# Mutating an antibody Fv against an LprI domain protein

The target is a lysozyme inhibitor LprI N-terminal domain-containing protein from Roseobacteraceae.

Target sequence: MKTLICAVTFAALCSPLWGQVQGAEACLAKAMQNGTDPTLCLDAPDAACMDNAQETPVVSTSCFAENRAQWGAAIGKRMDMLPDTTDTTVARIEARYDVIGAMVQCDRIEALAKAASDLSGPQIALQKERCLARANALTYVRLFARTHPAVEDSQ

Starting Fv, with VH and VL each numbered sequentially: VH: EVQLVQSGAEVKKPGSSVKVSCKASGGTKSGYSISWVRQAPGQGLEWMGVIIPFLGYIDYAQKFQGRVTITADESTSTAYMELSSLRSEDTAVYYCARGPWYDPTGPLEYWGQGTLVTVSS VL: NFMLTQPHSVSESPGKTVTISCTRSSGDIVSRFVQWYQQRPGSAPTTVIYRNTLRPSGVPDRFSGSIDSSSNSASLTISGLKTEDEADYYCQSQGDSRFSMVFGGGTKLTVL

Predicted starting complex, target first:
């Protein structure tokens, strides 16, 4: 499925953001049920932003920035829903350091691309924003998995 | 909707300290940062520092390192900025502003009304 | 840290178009998103452009943003100028640390 991002400045260009965050919980729950790799739930939103990466990297960068923001909002929302238990306290601590570690790794990737690649400035910015979007998505996946019994079973 | 309400204007003498409060209503409890930005009369915006309670993260602009302390009280949804050893050039409007921590390259989405601090003899 | 340099003031007539530049002193303009804030006298800033080109809900479509790698700058363009657009405008990017910020010096827009 191709995902088109609707920029606020382009009312006639509207991209549906279906499947990024709204579908993630169902995809993750199914993966946990079936014992399959939950990180596969992240592939479609990532691939959708790459459609214009070569021709218009600024468009792809904005697409990944929107994905990053939506995954980040999902992290915050899930954190706010957690009851106060030892297990959820552990999950919050782990999410905190997952985010910190990921931001450091995305900075490292940017620095290496500047030093050792033929990528243009716009392409380096794209690569970094993709790194950040995937980092937030992976943090959400881990948070979901760590807290699924505490949230879903207590409902 | 997020609203930020700051404490009232203050008049201070040189050498003293000021502590400005910023109370938030609305928004997620886990998904925010609070930055402090000041503006001297007729001058531009100047970033002073940030606190991100979820990450346990605090940082200050080098210019203010050693004089500024930013804290937060999660139980009251209130952030504080304290500036010590005040000088006349610290006369400014002090703003708190909120953005999502998970979007560190994004805008400051919500701003308080500003607090005028006047430093005079 | 780098600096973001804006013209001190610009002016233009109602109905016309103005462009406000924001030039980065070191490092690439494209390495960090640029935001634009509008500030009217006595008021807190409000966002008119974020992530280089996007408008928040409620901001008129006559406001647009762009970046240019060759001049290492961002631009805010306001077309169909109205007297209500008279304000100070600031560009902003992420600073050298993850959560730090750099503001441009600000541009006073006068609509004559």

All structures and binding effects described here are predicted by computation rather than measured in a laboratory.

Step 1. Q: Should I expect VH L55I to boost binding? A: No, expect about the same binding. In CDR-H2, leucine rests against target V99 and I100. Isoleucine instead lies against target R96 and hydrogen-bonds to it through the backbone. One set of contacts may simply offset the other. The starting design remains the incumbent, the best so far and the basis for the next step.

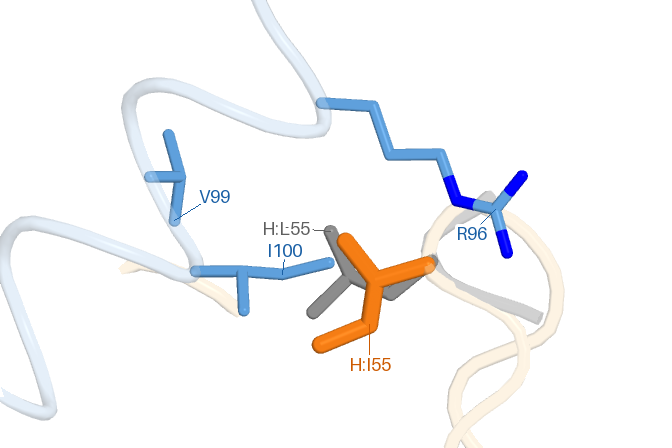
VH L55I, with the old side chain in gray, the new one in orange, and target R96, V99 and I100 in blue. The close-ups each come from a single predicted structure, whose polar contacts are dashed; the text goes by what most predictions agree on, which may be fewer bonds.

Step 2. Q: Do VH Y102Q and VL T53L together make a weaker binder? A: No, predicted binding is essentially unchanged. In CDR-H3, glutamine keeps the backbone hydrogen bond to target R68 but loses the ring's packing against target A69, G72 and A73. In CDR-L2, leucine grazes target V58, V59 and S62, where threonine has no lasting contact. The pose also shifts, so neither mutation can be judged alone. Neither is kept.

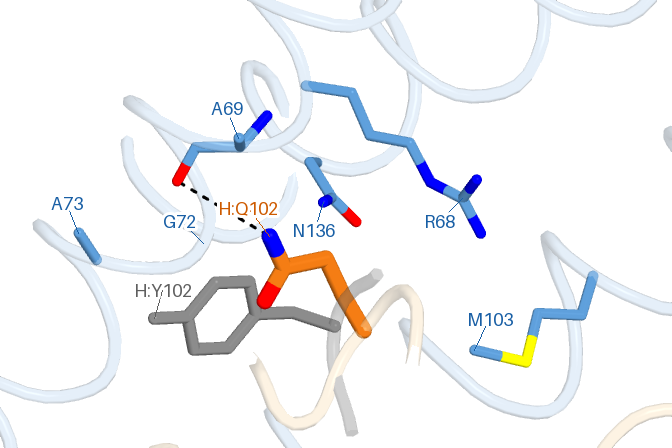
VH Y102Q beside target R68, A69, G72 and A73.

Step 3. Q: Compared with the incumbent, does VH F54A improve binding? A: No, computed binding is on a par. The CDR-H2 phenylalanine covers target M79, A95 and R96, while alanine only brushes the arginine. The Fv shifts, and VH K29 gains contacts including a salt bridge to target D84, although VL R51 loses its bridge to target E66. The new contacts may compensate for the missing ring. Phenylalanine stays.

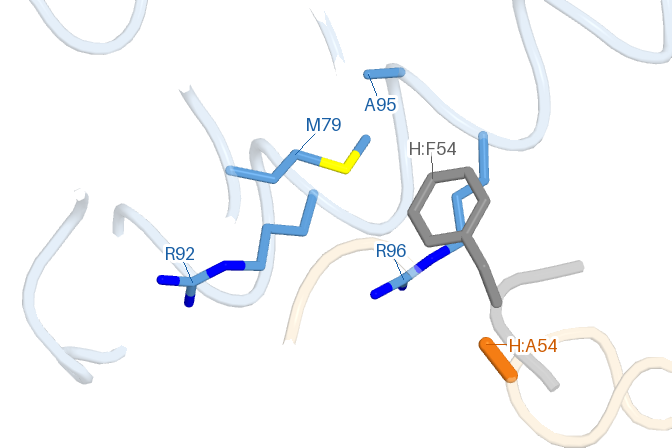
VH F54A with target M79, R92, A95 and R96.

Step 4. Q: Up, down or flat: how does VH T105Y affect binding? A: Up, in the prediction. This CDR-H3 threonine hydrogen-bonds to target R68, whereas tyrosine only skims target R68 and L132, which hardly explains the gain. The benefit may be indirect: VH W101 now packs against target G72 and hydrogen-bonds to its backbone, and VL R51 bonds to the backbone of target A65. The variant becomes the incumbent.

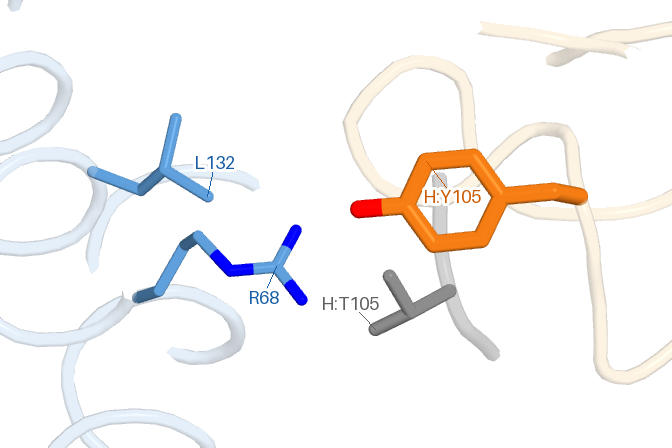
VH T105Y near target R68 and L132, with the old binder laid onto the new pose.

Step 5. Q: Verdict on VH D103E? A: Beneficial, as modelled. The CDR-H3 aspartate forms a salt bridge with target R68. Glutamate keeps that bridge and also packs against the arginine, suggesting that its extra methylene allows a closer fit with the same charge. Elsewhere, VH F54 regains packing against target R96 that lapses in step 4. The mutation is carried forward.

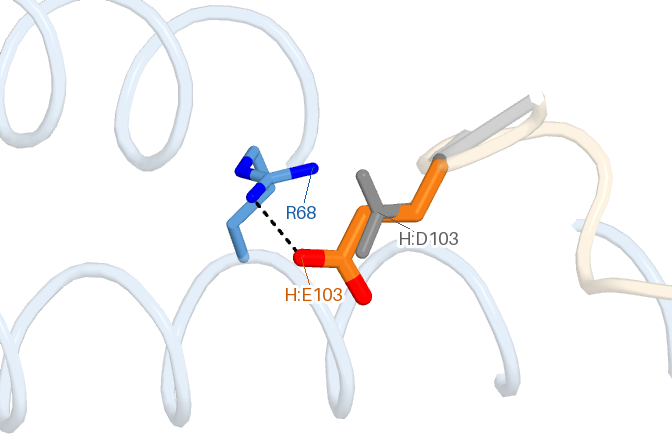
VH D103E next to target R68.

Step 6. Q: Should I expect VH Y102E to boost binding? A: No, expect a decline. The backbone hydrogen bond to target R68 survives, but tyrosine's packing against target A69 and G72 disappears, as does its bond to the A69 backbone. Glutamine also sheds the ring in step 2 without a net cost, albeit alongside another mutation. A negative charge beside this small, uncharged patch may therefore be the added burden. Tyrosine stays.

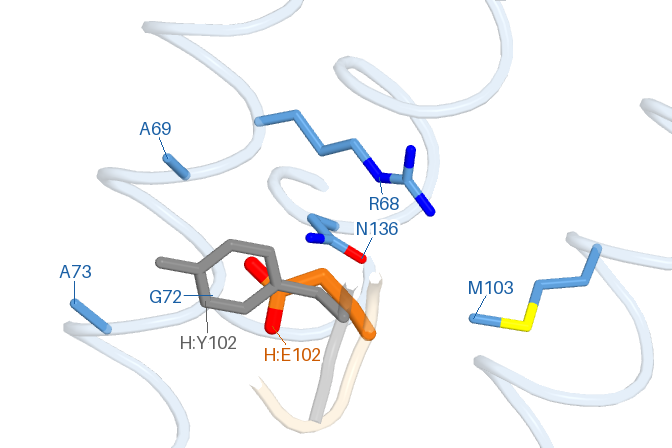
VH Y102E beside target R68, A69, G72 and A73.

Step 7. Q: Do VH T28S and VH Y57K together make a weaker binder? A: No, a stronger one is predicted. In CDR-H1, serine turns threonine's faint contact with target D80 into a hydrogen bond. In CDR-H2, lysine just reaches target I100, where tyrosine has no persistent contact, and the VH P53 backbone gains a hydrogen bond to target R96. The new bonds plausibly help, but the credit cannot be divided between the mutations. Both join the incumbent.

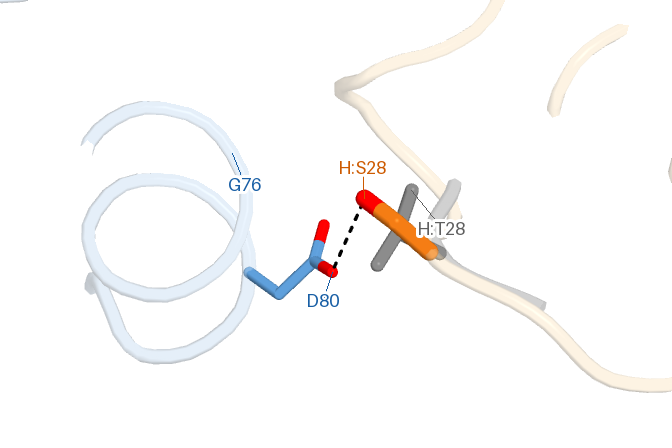
VH T28S with target G76 and D80.

Step 8. Q: Compared with the incumbent, does VH S30Y improve binding? A: No, modelled binding is comparable. The CDR-H1 serine sits against target M79 and hydrogen-bonds to target D80 through both backbone and side chain. Tyrosine gives up the side-chain bond and spreads over target M79, D80 and R92. Broader packing seems to balance the lost bond, and serine is retained.

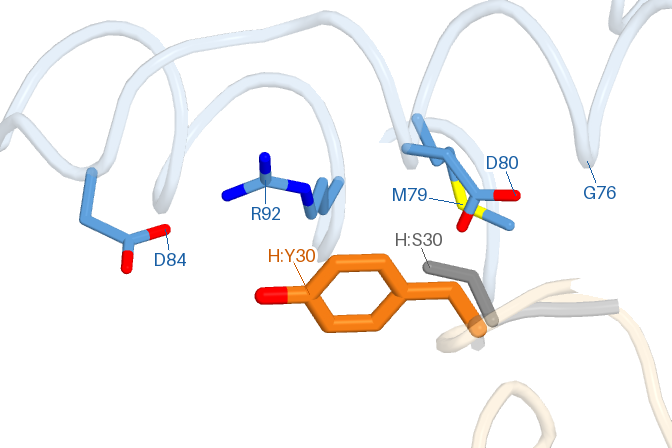
VH S30Y among target M79, D80, D84 and R92.

Step 9. Q: Up, down or flat: how does VL Y50N with VL R51M affect binding? A: Down, by prediction. Neither residue at framework position 50 steadily engages the target. In CDR-L2, methionine preserves arginine's packing against target A65 but, being uncharged, cannot form its salt bridge with target E66. That loss is a plausible cause, though the framework mutation could also disturb the loop. The incumbent stands.

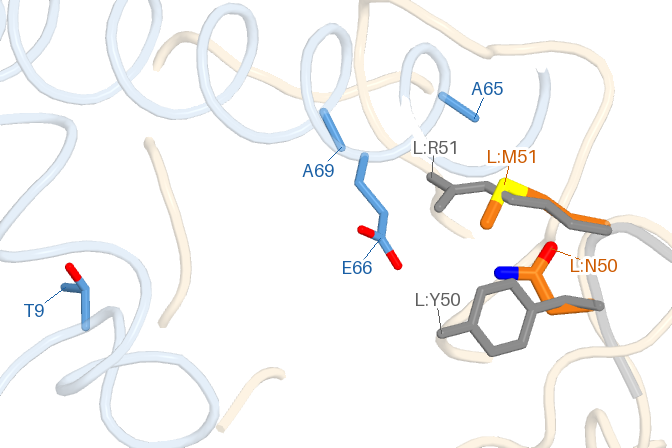
VL R51M and VL Y50N with target T9, A65, E66 and A69.

Step 10. Q: Verdict on VH G56D with VH K57I? A: Neutral, as computed. In CDR-H2, aspartate rests against target R96, which glycine only grazes, but no salt bridge appears. Isoleucine, like lysine, scarcely meets target I100. The backbone bond from VH P53 to target R96 is lost, perhaps cancelling the added packing. The pair is set aside.

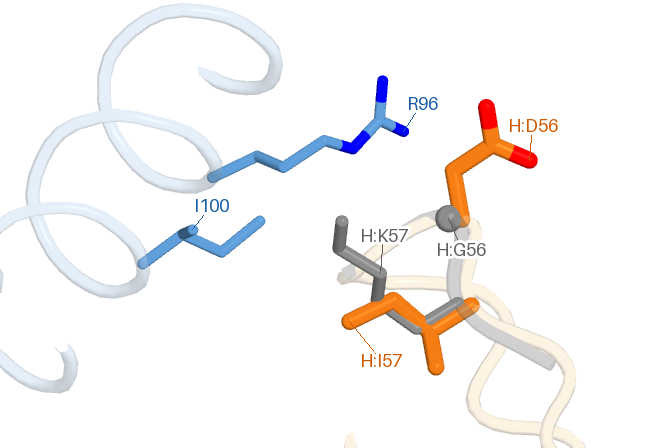
VH G56D and VH K57I near target R96 and I100.

Step 11. Q: Should I expect VH S30N to boost binding? A: No, expect little change. Asparagine reproduces serine's packing against target M79 and both hydrogen bonds to target D80. One small polar residue apparently serves as well as the other, so the incumbent keeps serine.

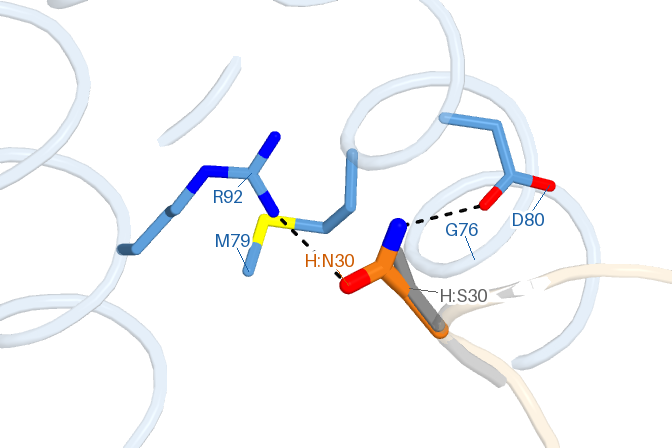
VH S30N with target G76, M79, D80 and R92.

Step 12. Q: Do VH G31K and VH F54Y together make a weaker binder? A: Yes, weaker in the prediction. In CDR-H1, glycine lightly touches target G76, while lysine packs there and forms a salt bridge with target D80. However, VH K29 and S30 lose their backbone bonds to that aspartate. Tyrosine keeps phenylalanine's contacts with target M79 and R96 but loses those with I75, A95 and V99. A disturbed loop, a hydroxyl in a nonpolar patch, or both could be responsible. Neither mutation is kept.

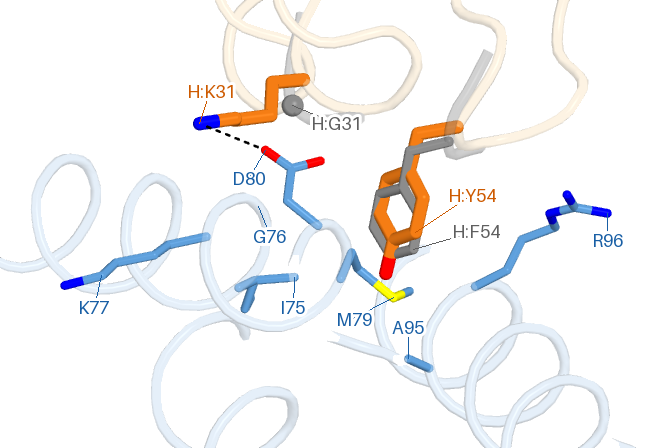
VH F54Y and VH G31K with target I75, G76, M79, D80, A95 and R96.

Step 13. Q: Compared with the incumbent, does VL R32N improve binding? A: No, predicted binding is about level. The CDR-L1 arginine forms a salt bridge with target E110 but lies near the positive charges of target K114 and K128. Asparagine makes no stable contact, so it probably removes attraction and repulsion together. Arginine remains.

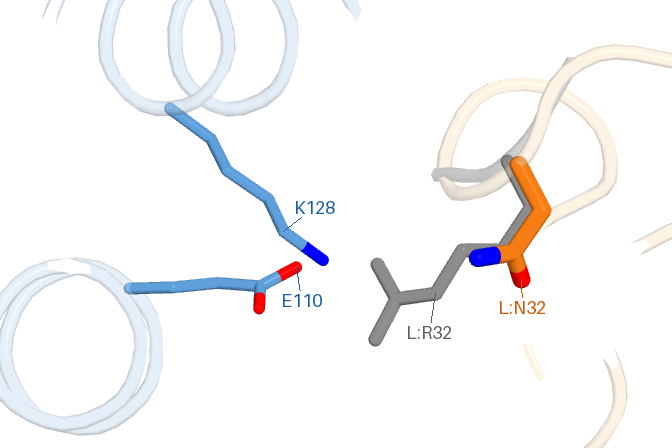
VL R32N near target E110 and K128.

Step 14. Q: Up, down or flat: how does VH L55Y affect binding? A: Sharply down, as modelled. In the incumbent, leucine lies against target I100. Tyrosine reaches target V99, I100 and M103, yet contacts vanish elsewhere: VH S30 with target M79, VH P53 with target R96, and VH W101 with target N136. Since isoleucine is tolerated in step 1, the bulky ring may keep the surrounding loops from seating properly. Leucine stays.

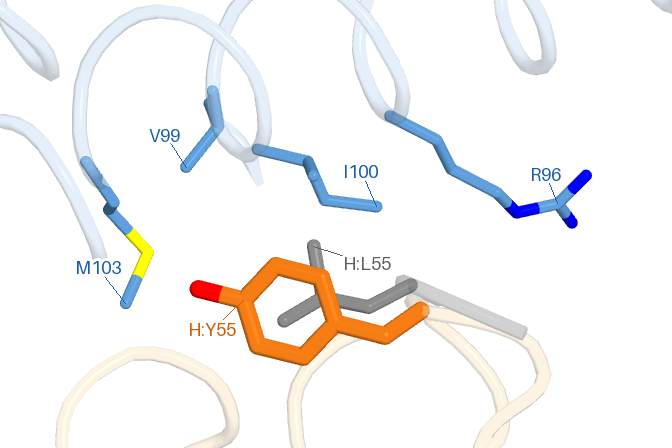
VH L55Y beside target R96, V99, I100 and M103.

The best design overall is the incumbent from step 7, carrying VH T28S, Y57K, D103E and T105Y. It is predicted to bind far better than the start, and its interface is modelled with confidence.

Final Fv: VH: EVQLVQSGAEVKKPGSSVKVSCKASGGSKSGYSISWVRQAPGQGLEWMGVIIPFLGKIDYAQKFQGRVTITADESTSTAYMELSSLRSEDTAVYYCARGPWYEPYGPLEYWGQGTLVTVSS VL: NFMLTQPHSVSESPGKTVTISCTRSSGDIVSRFVQWYQQRPGSAPTTVIYRNTLRPSGVPDRFSGSIDSSSNSASLTISGLKTEDEADYYCQSQGDSRFSMVFGGGTKLTVL

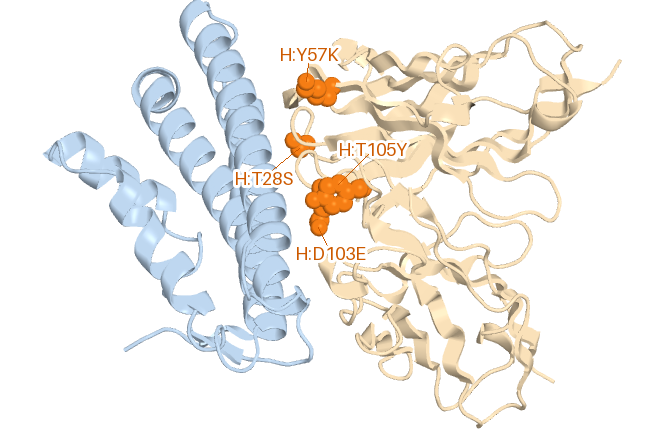
The whole final complex, with the target in pale blue, the binder in pale orange, and side chains that differ from the start as orange spheres.

On this helical surface, the predictions favor small polar residues at VH 28 and 30 that hydrogen-bond to target D80, though position 30 also accepts tyrosine. Hydrophobic VH F54, L55 and W101 cover the patch formed by target I75, M79, V99 and I100. Position 55 suits a medium aliphatic side chain, while alanine is tolerated at 54 in the starting design. Around target R68, the predictions favor glutamate at VH 103 and tyrosine at VH 105, alongside an uncharged residue such as tyrosine at VH 102. In the final model both tyrosines hydrogen-bond to that arginine, Y102 through its backbone, but the glutamate's salt bridge is no longer evident, so its role is uncertain.

VL F33 adds aromatic packing against target T61, A65 and E129. VL R32, R51 and R98 pair with target E110, E66 and D107 respectively, although the first of these pairs appears dispensable.

The predictions disfavor tyrosine at VH 55 most strongly, and also glutamate at VH 102, VL Y50N with R51M, and VH G31K with F54Y. They suggest judging any new contact together with what the rest of the interface loses to make room for it.